# Mutating a nanobody against archease

The target is archease from Candidatus Thermoplasmatota: MDYRLFEHTADIGVEAYGSTIEEAFENAAKGMFSIITNGSRIEPKEKRVINLAIDSDEEQVLVDWLSELLYINDVEGLVFGDFKVSIGKEFTGEAWGEKYDREKHGYGTEIKAVTYHMLQIKRNKKGFKIRVLFDI

The starting binder is a 119-residue nanobody: EVQLVESGGGVVQPGGSLRLSCAASGSLSNAVMMYWYRQAAGIERELIATIFNGGSTDYVDSVKGRFTISRDNSENTMYLQMNSLRAEDTGLYYCAAFINLGKKFKMYWGQGTLVTVSS

Predicted complex (target, then binder):
Amino acid sequence: MDYRLFEHTADIGVEAYGSTIEEAFENAAKGMFSIITNGSRIEPKEKRVINLAIDSDEEQVLVDWLSELLYINDVEGLVFGDFKVSIGKEFTGEAWGEKYDREKHGYGTEIKAVTYHMLQIKRNKKGFKIRVLFDI
Amino acid sequence: EVQLVESGGGVVQPGGSLRLSCAASGSLSNAVMMYWYRQAAGIERELIATIFNGGSTDYVDSVKGRFTISRDNSENTMYLQMNSLRAEDTGLYYCAAFINLGKKFKMYWGQGTLVTVSS
Repeated sequence: MDYRLFEHTADIGVEAYGSTIEEAFENAAKGMFSIITNGSRIEPKEKRVINLAIDSDEEQVLVDWLSELLYINDVEGLVFGDFKVSIGKEFTGEAWGEKYDREKHGYGTEIKAVTYHMLQIKRNKKGFKIRVLFDI
Repeated sequence: EVQLVESGGGVVQPGGSLRLSCAASGSLSNAVMMYWYRQAAGIERELIATIFNGGSTDYVDSVKGRFTISRDNSENTMYLQMNSLRAEDTGLYYCAAFINLGKKFKMYWGQGTLVTVSS
């Protein structure tokens, strides 16, 4: 199970899972774009690469990852559906997607911001769980 | 307002099959995703299967290969085909839908249908 969506007051959230933290970051991004595209299929036609310095805690890196994807969505009109995250000395995120197409992707919802409210990354014996809320 | 009603639960022997239905009172075309959850006695409700608006599916490992989620938007109904049932599958099964209402999203829940797998 990669992720699920949930509501919290006026906001929408993603609960994402992974056996590694990288997978959980990838799946959080999948969940975020499922809100934008109303759960439609996203084809991997274009690639973008995001590099981030790791100079803060994991929660801040998560927010930066998702916020950079939202920035690309806002500026370039791209929606992403496939991701590869590598966390080492630096953070590298690869995203594959396509231009937003209203007929294909429907009337989804614009995400204004990734929020820090109730933001958490939990570790257990089975892996990682991320909870993140979005301002819409 | 959408109402979800599960049906098809019952008593079945190990190795048997059941098909659960989740009928919606309105259109499911705006359901971003739909879910099946189950709850065994004394345990928190567990997400077991997801179907996306685009038709993709996802499952927890414990049901993968045995359960199949599907949806029929023309009938406003979601299904869970459960095969090779085990005693561990006993529980209350809920459907849920995460629906785009335009200006907000809302999760709707059914009331559950009981599945008992026993000899």

The site combines the target's N-terminal stretch, from M1 through a strand carrying Y3, L5 and E7, with a loop running from N38 to R41 and a largely hydrophobic patch of I12, I35, T109 and I136. The nanobody meets it with its three binding loops (CDR1, CDR2 and CDR3) and some framework residues. Numbering is sequential along each chain and follows no antibody scheme.

All structures and binding effects here are computed predictions, not laboratory measurements. Each candidate is built from the best design so far, the parent, and compared with it.

## Candidate 1: N53S

The predicted verdict on N53S, in CDR2, is that it destabilizes binding. The parent's asparagine hydrogen-bonds to the backbone of target N38 and rests against target G39. Serine bonds to the backbone of both but gives up the packing, which suggests that asparagine's fit is worth more than an added hydrogen bond. The starting design remains the parent.

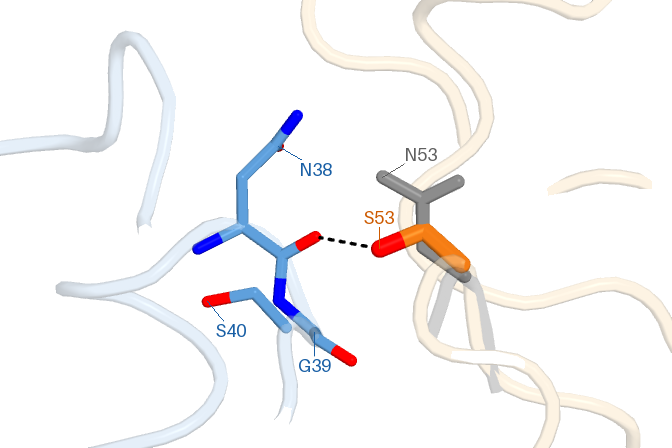
N53S beside target N38, G39 and S40, with the old side chain in gray, the new one in orange and target residues in blue. These views use one predicted model apiece and draw its polar contacts as dashes; the text counts only contacts that most of the models share.

## Candidate 2: V32T

Applied to CDR1, V32T is predicted to benefit binding. Valine simply leans on target N38. Threonine has nearly the same shape and keeps that contact, while its hydroxyl adds a hydrogen bond to N38. Binder N100 loses its own bond to that residue, but a polar partner at position 32 seems to suit the target's amide better overall. V32T is carried forward.

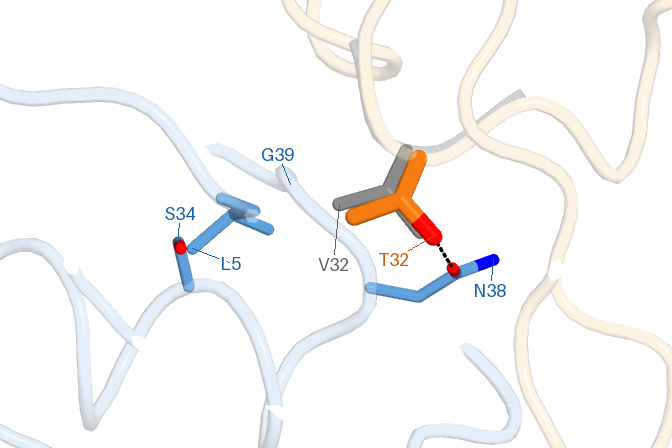
V32T with target L5, S34, N38 and G39.

## Candidate 3: F98L

The F98L candidate's affinity is estimated to be higher than the parent's. In CDR3, phenylalanine spreads across target L5, F6, E7 and I12, whereas leucine touches only the aliphatic L5 and I12. Elsewhere in the binder, N100 regains its bond to target N38 and M107 settles against target E7, though K106 loses a backbone bond to E7. The smaller side chain may let the loop seat more comfortably. F98L joins V32T in the parent.

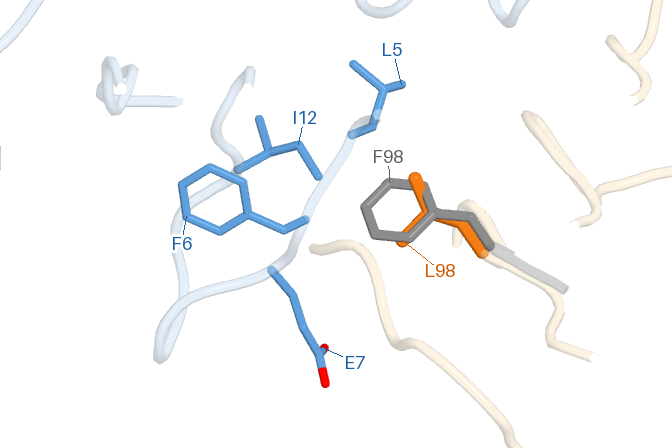
F98L with target L5, F6, E7 and I12.

## Candidate 4: N53S

Tried on the updated parent, N53S is computed to be strongly destabilizing for binding. Serine now bonds to both the backbone and side chain of target N38, but asparagine's packing against target G39 is again missing. Binder G54 also loses its backbone bond to G39, and binder T32 and M33 stop packing against target N38 and Y3, respectively. Asparagine may help hold this whole region in place, and the parent keeps it.

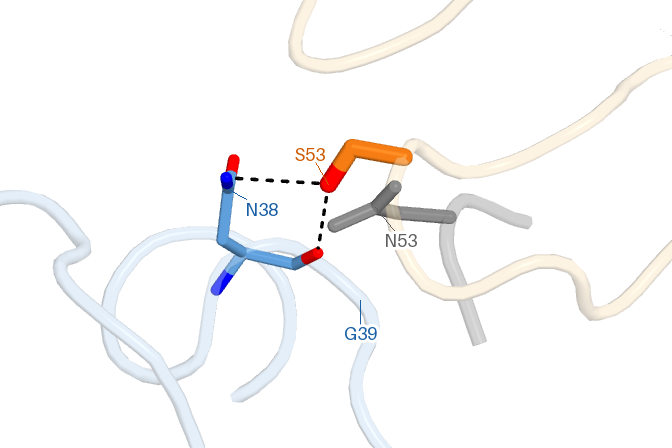
N53S with target N38 and G39.

## Candidate 5: G54Y

In CDR2, G54Y is predicted to be detrimental to binding. Glycine makes a backbone-to-backbone hydrogen bond with target G39. Tyrosine lies along target G39, S40 and R41, but that bond disappears. Glycine's flexibility probably allows a backbone pairing that the ring's extra surface cannot replace, so G54 stays.

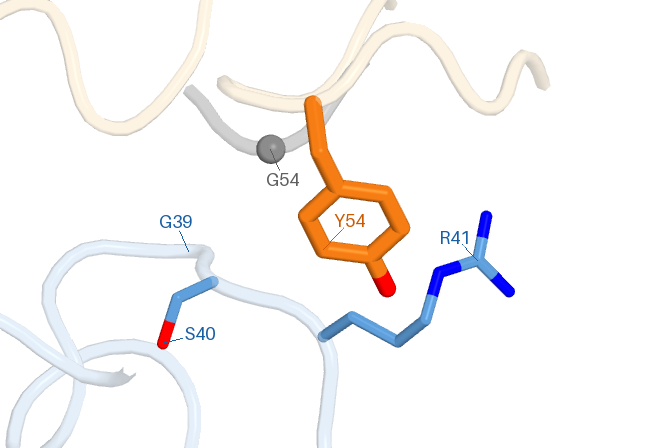
G54Y with target G39, S40 and R41.

## Candidate 6: Y59F

With Y59F, estimated affinity is close to the parent's. This CDR2 residue bonds to target M1 backbone to backbone, an interaction that needs no ring hydroxyl and survives the swap. Binder G54 and S56 pick up hydrogen bonds to target R41 without a clear net benefit. The parent is unchanged.

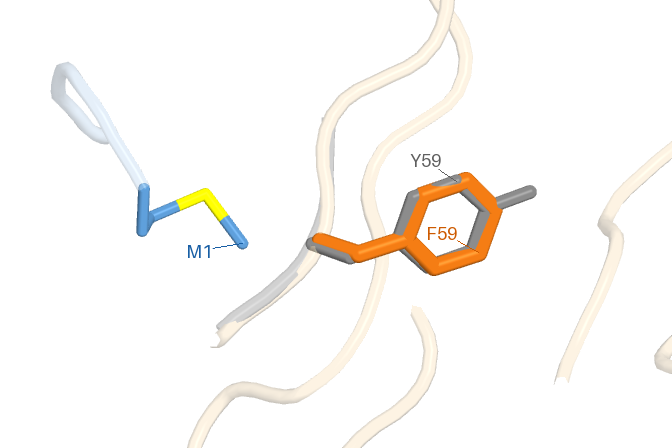
Y59F with target M1.

## Candidate 7: F105S

The modelled effect of F105S, in CDR3, is a large destabilization of binding. Phenylalanine spans target I12, I35, T109 and I136, while the small, polar serine reaches only I12. Among other shifts, binder L98 loses contact with target I12. Uncovering the hydrophobic patch is the likely cost, and F105 is retained.

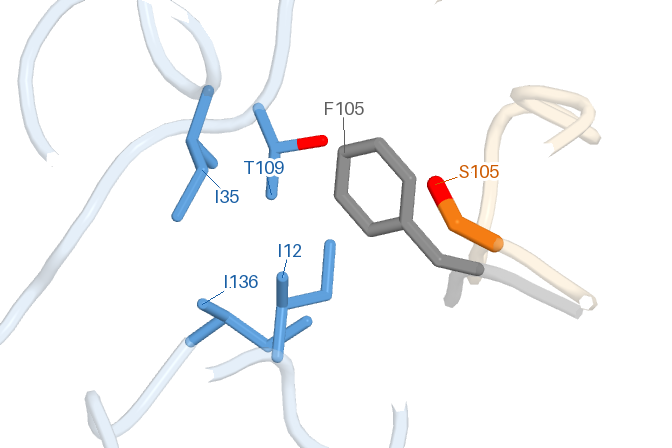
F105S with target I12, I35, T109 and I136.

## Candidate 8: N53G

N53G is predicted to be highly detrimental to binding. Without a side chain, this CDR2 position loses both its bond to the target's N38 backbone and its packing against G39. Binder M33, Y35 and M107 also shed contacts along the target's N-terminal strand. As with serine, the result points to asparagine as an anchor, and the mutation is dropped.

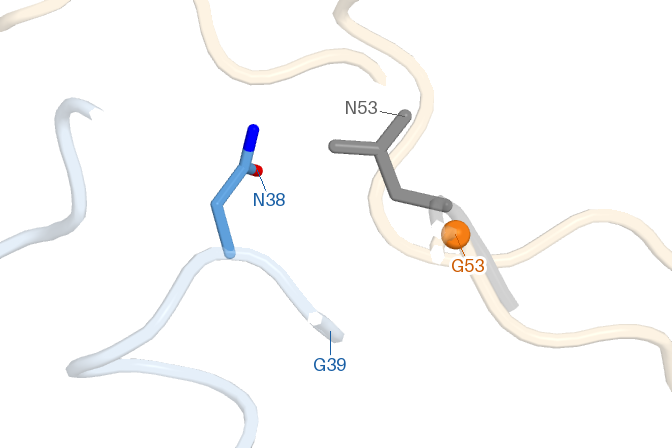
N53G with target N38 and G39.

## Candidate 9: M33A

The M33A candidate is estimated to bind more tightly than the parent. Methionine in CDR1 touches target Y3 and L5, while alanine makes no lasting target contact. Binder G54 gains a backbone bond to target R41, but binder Y35 and T50 stop packing against target R4 and M1, respectively. These contacts do not readily explain the gain, though relief of crowding is possible. The parent now carries V32T+M33A+F98L.

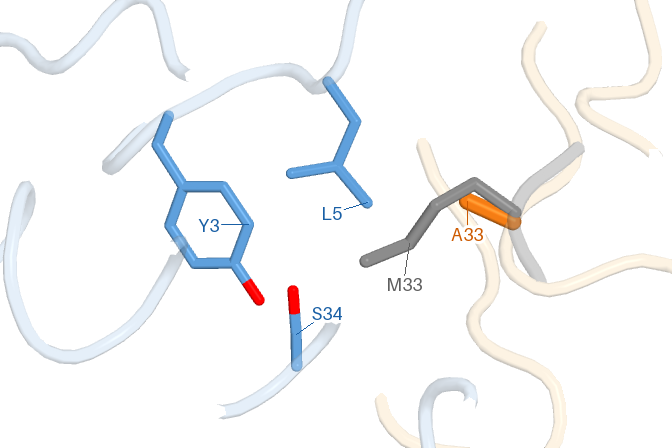
M33A with target Y3, L5 and S34.

## Candidate 10: F52W

For F52W, in CDR2, the prediction is destabilized binding. Phenylalanine sits against target Y3 and G39, and tryptophan keeps both while also reaching target L5. No lost contact accounts for the decline, so perhaps the larger ring fits less comfortably. F52 stays.

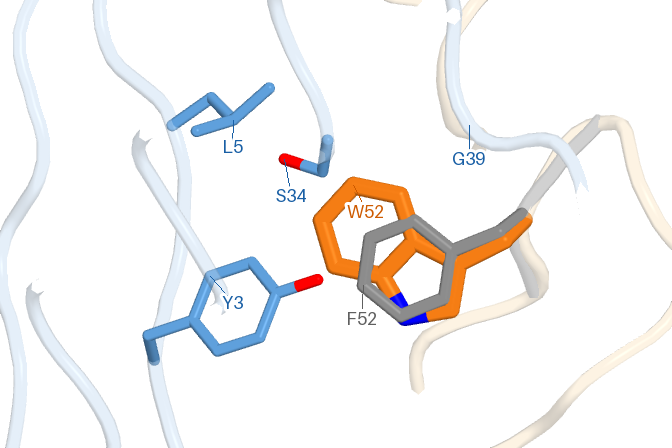
F52W with target Y3, L5, S34 and G39.

## Candidate 11: Y35F

Applied to CDR1, Y35F is expected to harm binding severely. The tyrosine hydroxyl bonds to the backbone of target L5, and without it the ring has no stable target contact. A new contact between binder K104 and target A10 does not compensate. Unlike the hydroxyl at binder position 59, this one appears central to the interface, and it is kept.

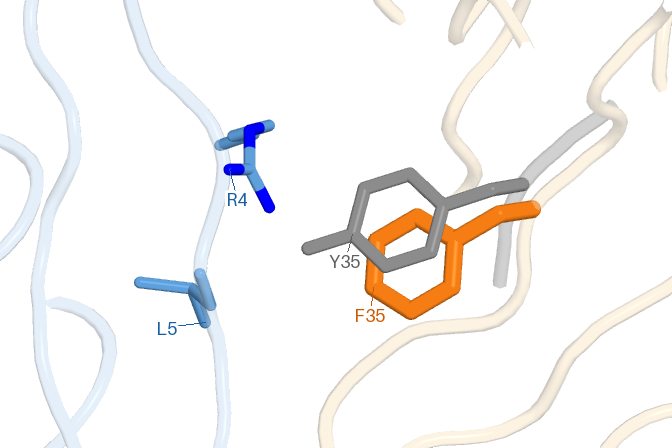
Y35F with target R4 and L5.

## Candidate 12: S29V

The estimated affinity of S29V is about level with the parent's. Neither serine nor valine at this CDR1 position engages the target consistently, which probably explains the indifference. The mutation is not adopted.

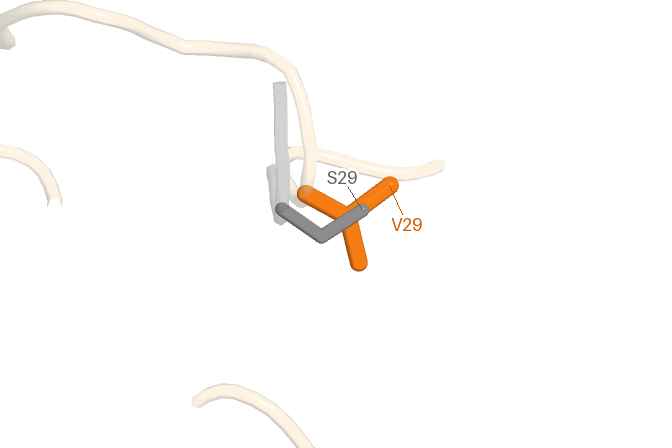
S29V, with no target residue near enough to be drawn.

## Candidate 13: T32L

T32L comes out as destabilizing for binding in the model. Leucine extends from CDR1 to target L5, I35 and N38, but cannot make threonine's hydrogen bond to N38. Binder N100 and G54 lose their bonds to target N38 and R41, respectively, and binder F105 loses touch with target I35. Extra hydrophobic bulk seems a poor trade for this network, so T32 remains.

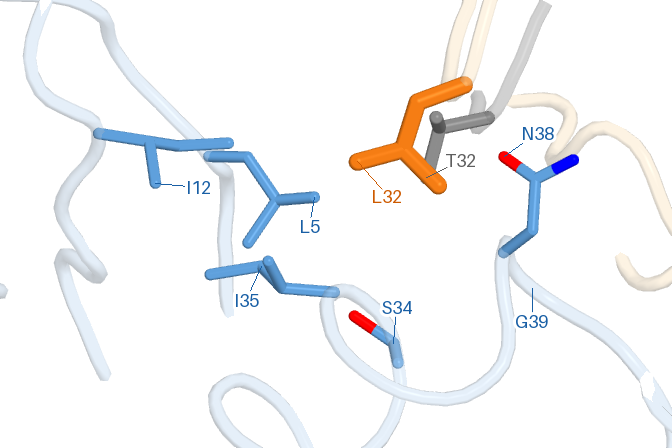
T32L with target L5, I12, S34, I35, N38 and G39.

## Candidate 14: L98Y

In CDR3, L98Y is predicted to be very detrimental to binding. Tyrosine keeps leucine's contact with target L5, and it both touches target F6 and bonds to its backbone. However, it gives up target I12, and binder N100 loses its bond to target N38. That bond was also absent just before leucine replaced phenylalanine, suggesting that a ring here can disturb its surroundings. L98 is retained.

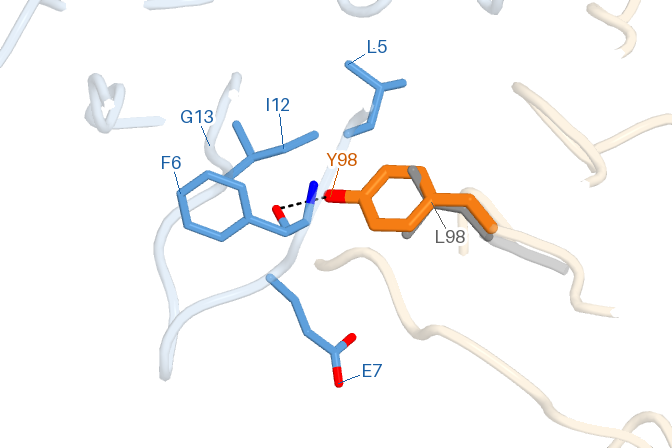
L98Y with target L5, F6, E7, I12 and G13.

## Candidate 15: S56G

The S56G candidate's affinity is estimated to be similar to the parent's. This CDR2 serine hydrogen-bonds to target R41, which glycine only grazes. The bond apparently adds little, perhaps because water can satisfy the arginine equally well. The parent stands.

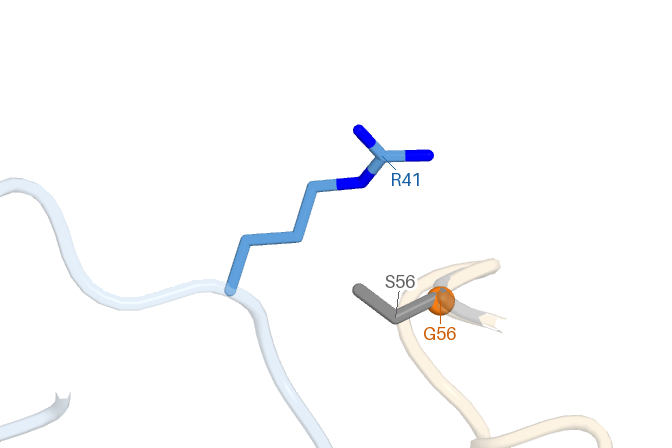
S56G with target R41.

## The final design: V32T+M33A+F98L

The best design overall has this sequence: EVQLVESGGGVVQPGGSLRLSCAASGSLSNATAMYWYRQAAGIERELIATIFNGGSTDYVDSVKGRFTISRDNSENTMYLQMNSLRAEDTGLYYCAALINLGKKFKMYWGQGTLVTVSS

It is predicted to bind far better than the starting nanobody, and its interface is modelled with confidence.

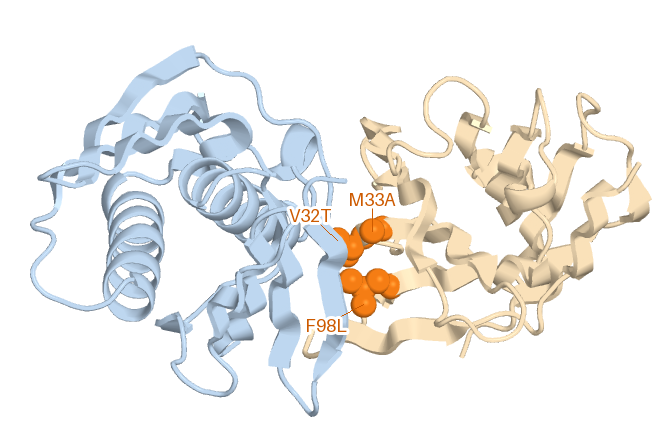
The final complex, with the target in pale blue, the binder in pale orange and the V32T+M33A+F98L side chains as orange spheres.

## What this target wants from a binder

On the hydrophobic surface, the predictions favor a large nonpolar side chain at binder position 105, where phenylalanine covers target I12, I35, T109 and I136. At binder position 98 they favor leucine over an aromatic ring, packed against target L5 and I12. Along the target's strand, they favor binder Y35 with its hydroxyl on the L5 backbone, a small alanine at 33, and phenylalanine over tryptophan at 52.

At the target's N38 and G39, they favor compact hydrogen-bonding partners: threonine at binder position 32, asparagine at 53 and glycine at 54. Binder positions 29, 56 and 59 tolerate the mutations tried.

The predictions argue against shrinking binder N53 or F105, removing the Y35 hydroxyl, or adding bulk at 32, 52, 54 or 98. At those last positions, larger side chains reach new target residues and still lower the predicted affinity.